The target was a phage-related protein from Methanobrevibacter, possibly a single domain of it.

Target sequence: MLPVFIPNLPDCEYQYGEKPLTADQIIQFARDYEEWLIVDLEHEFLYTGQVIGTVIKSHVNTEPVTVKFIDSTPREYPTGTWFVTLKITNQDVIQGIHNEHYTGGSATTIEREDTDKLRKILNVPITSTTKSKIKRIPISEIKNPVVITISIVHSPCVPLANFVV

Starting minibinder: SKSNLIVTPDTFRELMRLYRDGQKDEAEALMDEILNTDADPAEVLADFSDDDIALVFDIFFDKMEGSIRHH

Backbone model:
Amino acid sequence: MLPVFIPNLPDCEYQYGEKPLTADQIIQFARDYEEWLIVDLEHEFLYTGQVIGTVIKSHVNTEPVTVKFIDSTPREYPTGTWFVTLKITNQDVIQGIHNEHYTGGSATTIEREDTDKLRKILNVPITSTTKSKIKRIPISEIKNPVVITISIVHSPCVPLANFVV
Amino acid sequence: SKSNLIVTPDTFRELMRLYRDGQKDEAEALMDEILNTDADPAEVLADFSDDDIALVFDIFFDKMEGSIRHH
Repeated sequence: MLPVFIPNLPDCEYQYGEKPLTADQIIQFARDYEEWLIVDLEHEFLYTGQVIGTVIKSHVNTEPVTVKFIDSTPREYPTGTWFVTLKITNQDVIQGIHNEHYTGGSATTIEREDTDKLRKILNVPITSTTKSKIKRIPISEIKNPVVITISIVHSPCVPLANFVV
Repeated sequence: SKSNLIVTPDTFRELMRLYRDGQKDEAEALMDEILNTDADPAEVLADFSDDDIALVFDIFFDKMEGSIRHH
């Protein structure tokens, strides 16, 4: 199980003036994600077309919950925390989680007005999108974001967005 | 507003030519115009090679670069 967003919690972007997410914004992200349900590695889906798992469950808690990190350390998560349960199918990623190389997750968002354009392109059969390295460029601020992927990552931007049991 | 562009396989060949020639801004503008039409890229690209389809995806993702955020 993986907490993706935690309400009112400063993340790694806080020092650049980003406001923490509210519970209402997180609920909207979880609703939007129901139309995508993409699980990728290190935000690479939009460059490689590769998925590494499936979503078993997605929910935003309605009461505070205490869960444990993999190391048995207990953590309390407030009401409005978005949790996902993933089935990872890529064996190298499973091994990386087991070895504690991948510690948690992070969301990928796009502008809402671009979602229809993305769907049009994704309807093209993706059997040949394994083109070699595509340069990743820094993301600009998105005005009306939609969550399309949840990525397994080495270092989540959101504090406490680590695997829990 | 909607584009009046008629999208054919040759439209995508021009897209790829612009990009290969280093005219990235023009390629991205044409891609945006294509995507603002009712054309179905899956139908238009049906007979394209795997390498050509990969290039079309590269152009699309370059266009989308300012619309992506990692959290």

Every structure and every verdict on binding came from a computed prediction, not from a measurement.

The first mutant carried D50Y in the binder's fourth helix, where Asp50 had no lasting contact with the target. The modelled interface deteriorated, and the starting design remained the incumbent. The mutant could not be placed reliably on the target, and the contacts did not explain the loss.

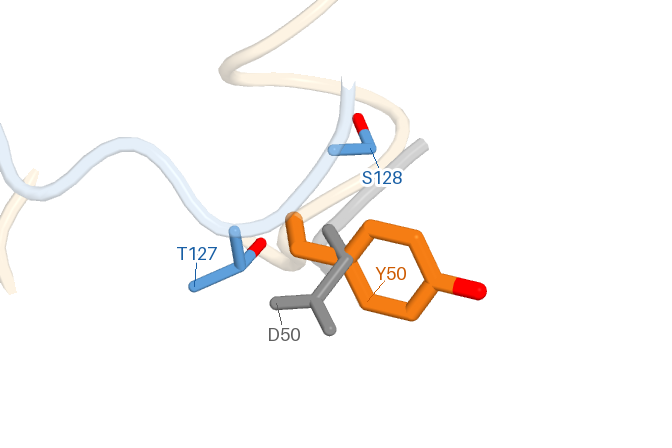
D50Y near target Thr127 and Ser128, with the old side chain gray, the new one orange and target residues blue. Throughout, dashed lines are the polar contacts of just the one model drawn; the text follows the consensus of the predictions, so the two can differ.

F57S replaced Phe57, which lay in the same helix against target Ile121, Val124 and Ile126. The substitution was predicted to destabilize the complex and was dropped. No dependable pose emerged, but a small polar serine would probably leave this hydrophobic patch uncovered.

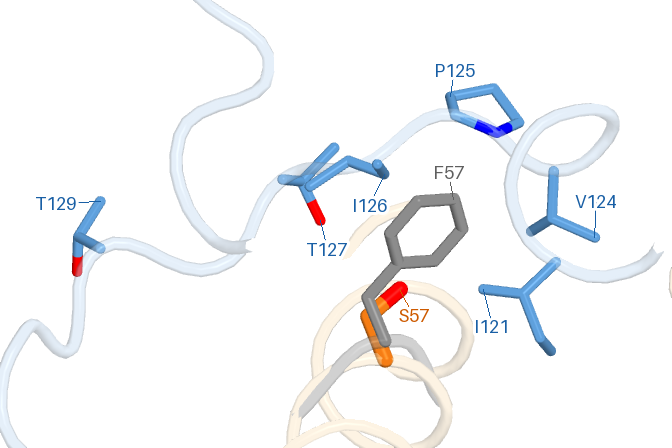
F57S with target Ile121, Val124 and Ile126.

One turn along, F60M changed Phe60, whose ring rested on target Lys117, Leu118 and Ile121. This was expected to hurt, so the incumbent stayed. The methionine's contacts were uncertain. Although hydrophobic, its flexible chain may have been a poor substitute for a broad, rigid ring.

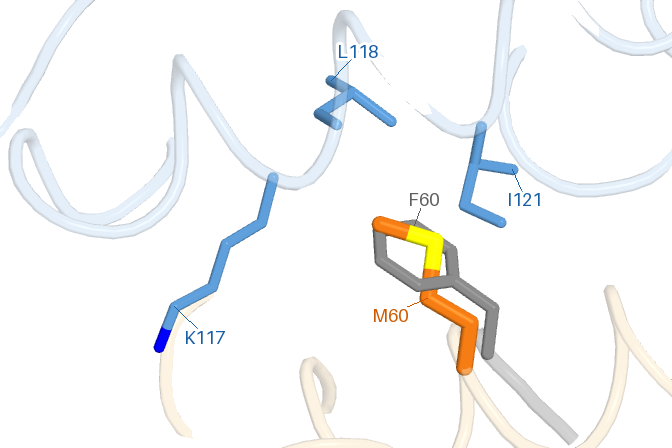
F60M with target Lys117, Leu118 and Ile121.

A54W enlarged Ala54, a fourth-helix residue without a steady partner on the target. The modelled interface was about as good as before, and alanine was retained. Trp54 reached target Thr48, Ile126 and Thr130, and binder Asp50 met target Ile126, while binder Ala42 lost target Asn123. Touching more of the target brought no clear benefit.

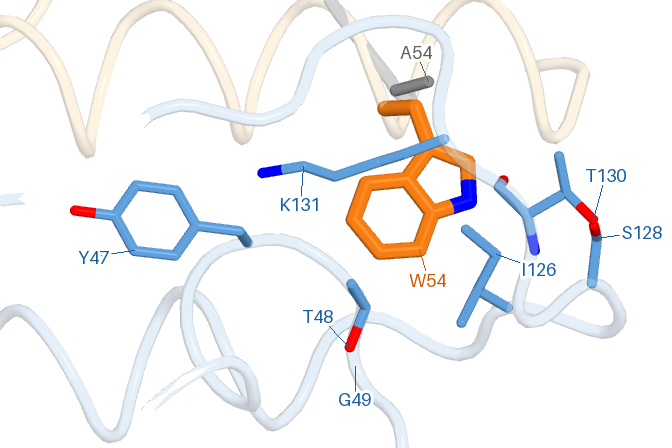
A54W with target Thr48, Ile126 and Thr130.

In the third helix, A42R replaced Ala42, which sat against target Asn123 and Val124. The modelled interface deteriorated, and the mutant was set aside. Its pose was unresolved, but a long, charged side chain plausibly did not fit where a methyl group had.

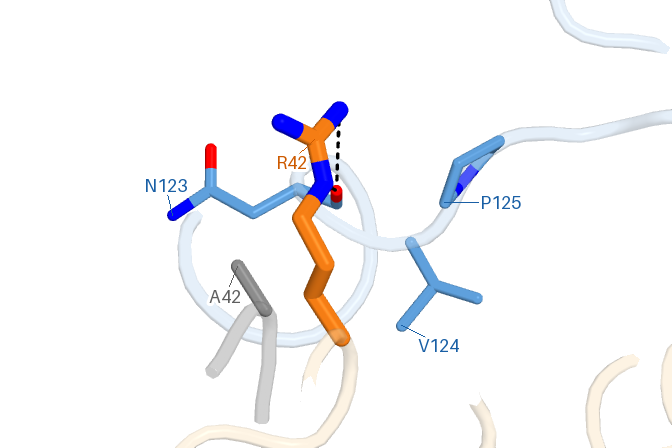
A42R with target Asn123, Val124 and Pro125.

A54G removed the methyl group of binder Ala54, which had no regular target contact. Predicted stability was essentially unchanged, and the incumbent stood. Gly54 likewise found no partner, suggesting that the interface depended little on this side chain.

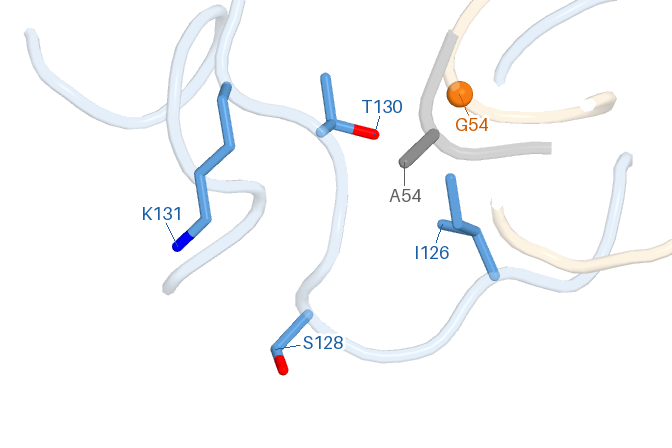
A54G near target Ile126, Ser128 and Thr130.

P41E + F60M combined the earlier methionine with a change at third-helix Pro41. The proline had leaned on target Lys120, and Phe60 on target Lys117, Leu118 and Ile121. The pair was predicted to destabilize the complex severely and was discarded. No trustworthy pose was obtained. Since F60M alone had cost less, P41E probably added harm, perhaps by removing the proline's packing and backbone rigidity.

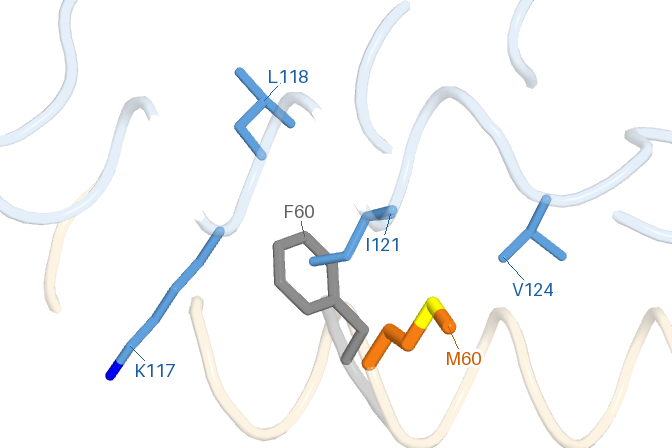
F60M in the double mutant, with target Lys117, Leu118, Ile121 and Val124.

D32N + I53Y altered second-helix Asp32, which formed a salt bridge with target Lys117, and fourth-helix Ile53, which touched target Val124. The modelled interface deteriorated sharply, and neither substitution was kept. The new contacts could not be assigned. Loss of the charge pair, crowding by tyrosine or both could have been responsible.

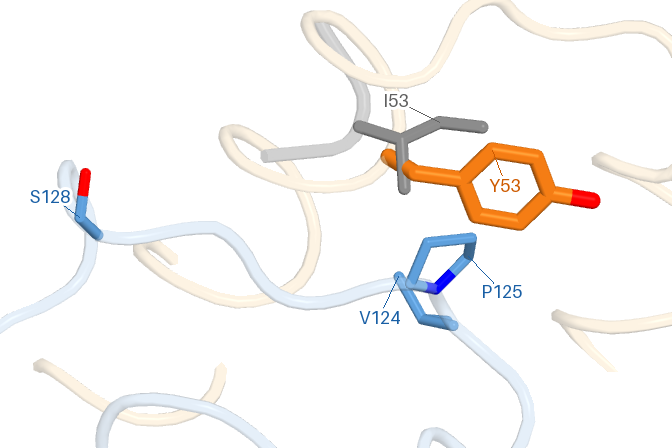
I53Y with target Val124, Pro125 and Ser128.

A42L put leucine in place of binder Ala42, next to target Asn123 and Val124. It was expected to hurt badly, leaving the incumbent in place. The model gave no reliable arrangement. With both arginine and leucine disfavored, size seemed a likelier problem here than charge.

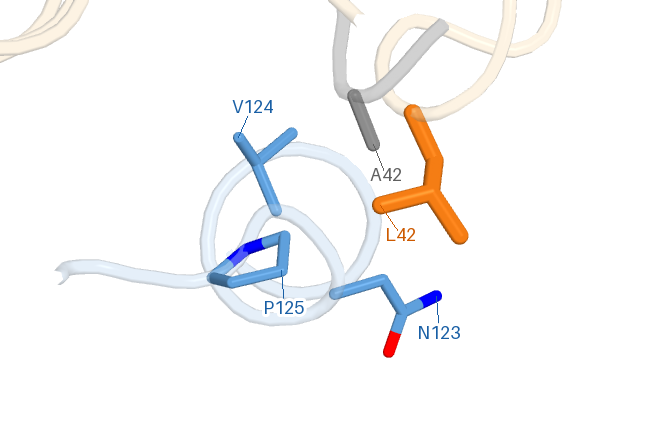
A42L with target Asn123, Val124 and Pro125.

T37S + H70Q changed loop residue Thr37, whose backbone hydrogen-bonded to target Lys120, and His70, which lay against target His43 from the binder's C-terminal strand. The modelled interface improved, and this mutant became the incumbent. Ser37 and Gln70 preserved those contacts, while binder Ile68 gained packing with target Ile110. The strand may have settled more snugly, but neither substitution could be credited separately.

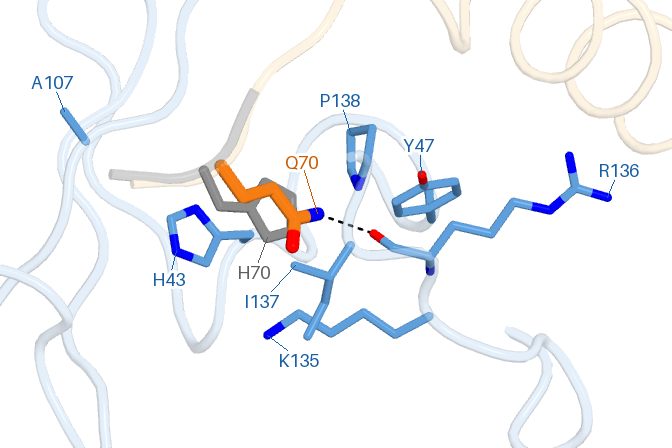
H70Q with target His43, Tyr47 and Arg136.

On that background, A54I replaced binder Ala54, which only grazed target Ser128. The substitution was expected neither to help nor to hurt and was not carried forward. Ile54 met target Ile126 and Thr130. Binder Leu35 gained target Ile121 and binder Asp50 gained target Ile126 and Thr127, while binder Ala42 lost target Asn123. Position 54 again appeared indifferent to size.

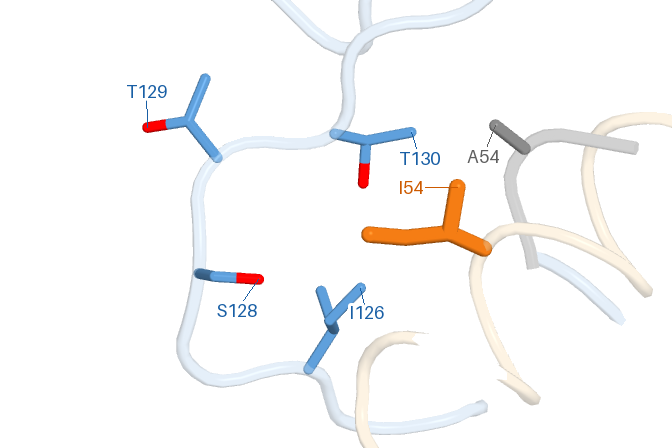
A54I with target Ile126, Ser128 and Thr130.

R69Q neutralized Arg69 in the binder's strand. The arginine had formed salt bridges with target Glu13 and Glu18, contacted Ile142 and paired its backbone with Thr109. Predicted to stabilize the complex, the substitution joined the incumbent. The pose shifted: Gln69 lay against target Phe5 and Ser106 and made backbone hydrogen bonds with Ser106, Ala107 and Cys157. Binder Lys63 moved away from the like-charged target Lys117, although binder Met64 and Ser67 lost contacts with target Asp114 and Glu111, respectively. The salt bridges were apparently dispensable, and a shorter, neutral side chain may have let the strand seat differently.

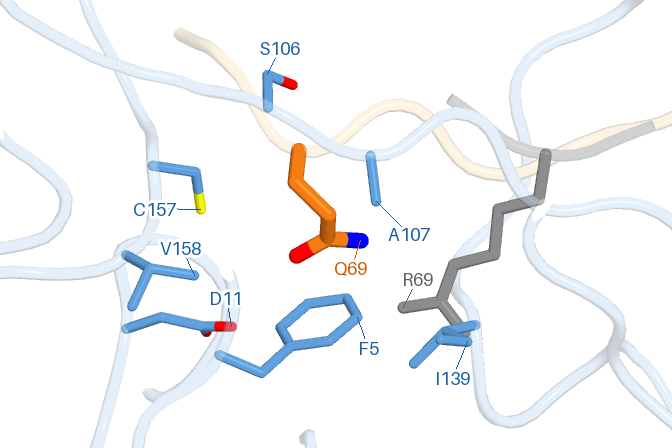
R69Q with target Phe5, Ser106, Ala107 and Cys157, the old binder superimposed on the new pose.

H71F changed the binder's terminal His71, which touched target Cys12 and Ser155 and shared a backbone hydrogen bond with the latter. The modelled interface improved, giving a new incumbent. In another shift of pose, Phe71 nestled among target Phe5, Glu13, Leu21, Ala107, Thr109, Ile139 and Cys157, its backbone bonded to His43, Ser106 and Ala107. The lost contacts of binder Met64 and Ser67 returned, as did the close approach of the two lysines. A nonpolar ring probably suited this largely hydrophobic pocket better than histidine.

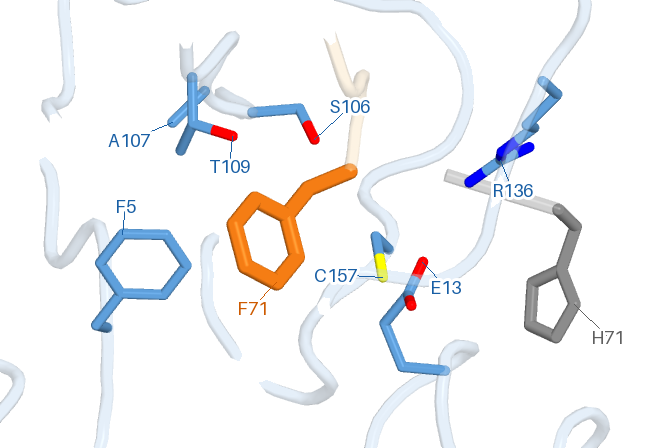
H71F with target Phe5, Ala107, Thr109 and Cys157, the old binder superimposed on the new pose.

L35Q + P41D replaced two binder residues flanking target Lys120. Pro41 rested on it, while second-helix Leu35 held it through a backbone hydrogen bond and also covered target Lys117 and Ile121. The pair was predicted to destabilize the complex greatly and was rejected. Asp41 formed a salt bridge with target Lys120 and touched Ile121, but Gln35 kept only target Lys117, and the backbones of binder residues 35 and 37 both released Lys120. New contacts, including the salt bridge, seemingly could not repay the lost packing and hydrogen bonds, though the blame could not be divided.

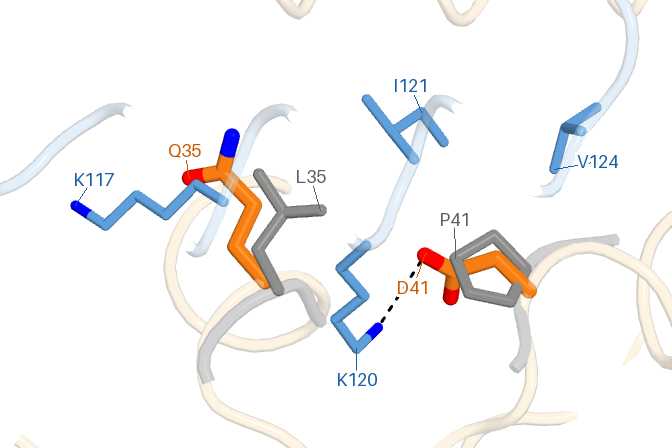
L35Q + P41D with target Lys117, Lys120, Ile121 and Val124.

F57W + K63Y changed two fourth-helix residues: Phe57, on target Ile121, Val124 and Ile126, and Lys63, close to the positive charge of target Lys117. Together they were expected to help, and both entered the incumbent. Trp57 kept the hydrophobic contacts, added target Leu122 and hydrogen-bonded to the backbone of target Pro125. Tyr63 lay along target Lys117 and hydrogen-bonded to it. Binder Glu65 gained a salt bridge with target Lys135, while binder Phe60 lost target Lys117. Fuller coverage of the patch and relief of charge repulsion were both plausible causes, but neither was isolated.

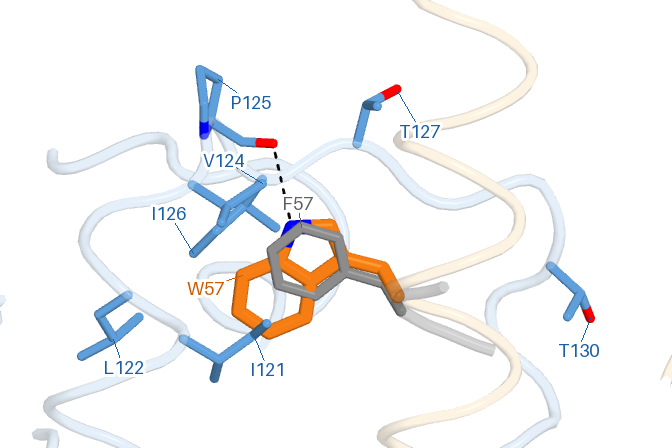
F57W with target Ile121, Leu122, Val124, Pro125 and Ile126.

V56T introduced a hydroxyl at fourth-helix Val56, which only brushed target Ile121. The modelled interface held steady, and valine stayed. Thr56 was just as marginal a contact, which probably explained why a polar residue of similar shape was tolerated.

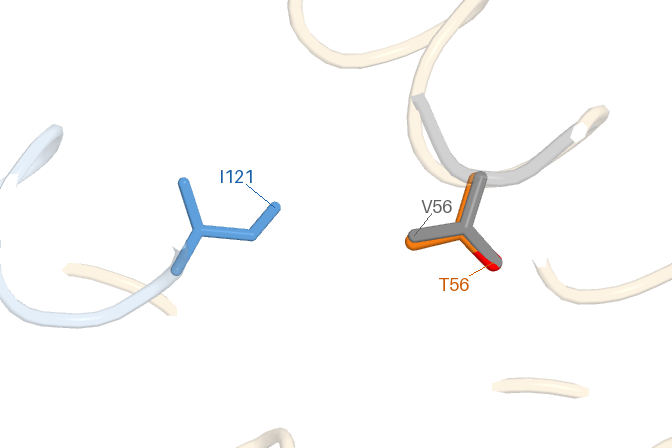
V56T beside target Ile121.

I53L + D58E altered the same helix, where Ile53 touched target Val124, and Asp58 hydrogen-bonded to target Ser128 and Thr129 and lay against Lys133. Predicted stability hardly moved, so the incumbent was retained. Leu53 contacted target Pro125 instead, and Glu58 merely skimmed target Lys131 and Ser132. Binder Trp57 lost target Val124, while binder Phe60 regained target Lys117. The aspartate's hydrogen bonds may have mattered little, or the changes may have offset each other.

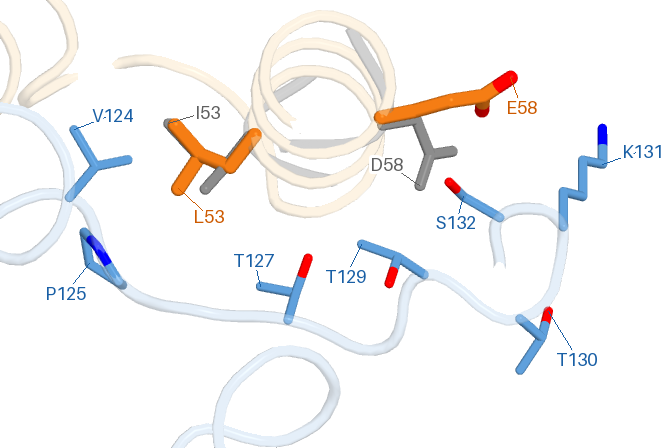
I53L + D58E with target Val124, Pro125, Thr129, Lys131 and Ser132.

The best design carried T37S + F57W + K63Y + R69Q + H70Q + H71F. Its interface was modelled with confidence and was greatly improved over the start.

Final sequence: SKSNLIVTPDTFRELMRLYRDGQKDEAEALMDEILNSDADPAEVLADFSDDDIALVWDIFFDYMEGSIQQF

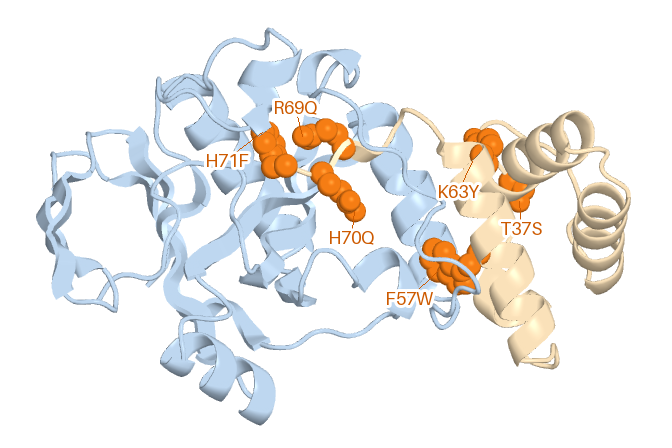
The final complex, with the target pale blue, the binder pale orange and side chains that differ from the start as orange spheres.

Overall, the predictions favored a binder that engaged two areas of the target. Along the target's stretch from Lys117 to Ile126, they favored aromatic residues at binder positions 57 and 60, with Trp57 best in combination with Tyr63, which replaced a positive charge facing target Lys117. Binder position 42 needed to stay small. Binder Asp32, Leu35 and Pro41 were best left around the target's Lys117 and Lys120, although that evidence came only from double mutants. At the target's strand from Ser106 to Glu111, the predictions favored backbone pairing by the binder's tail, with neutral Gln69 and a hydrophobic Phe71 in the adjoining pocket. Gln70 was supported only together with Ser37.

On the binder, the predictions argued against bulk at 42, serine at 57, methionine at 60 and tyrosine at 50, and against the combinations that put an acid at 41 or tyrosine at 53. Positions 54 and 56 tolerated the substitutions tried, but extra contacts from position 54 brought no predicted gain.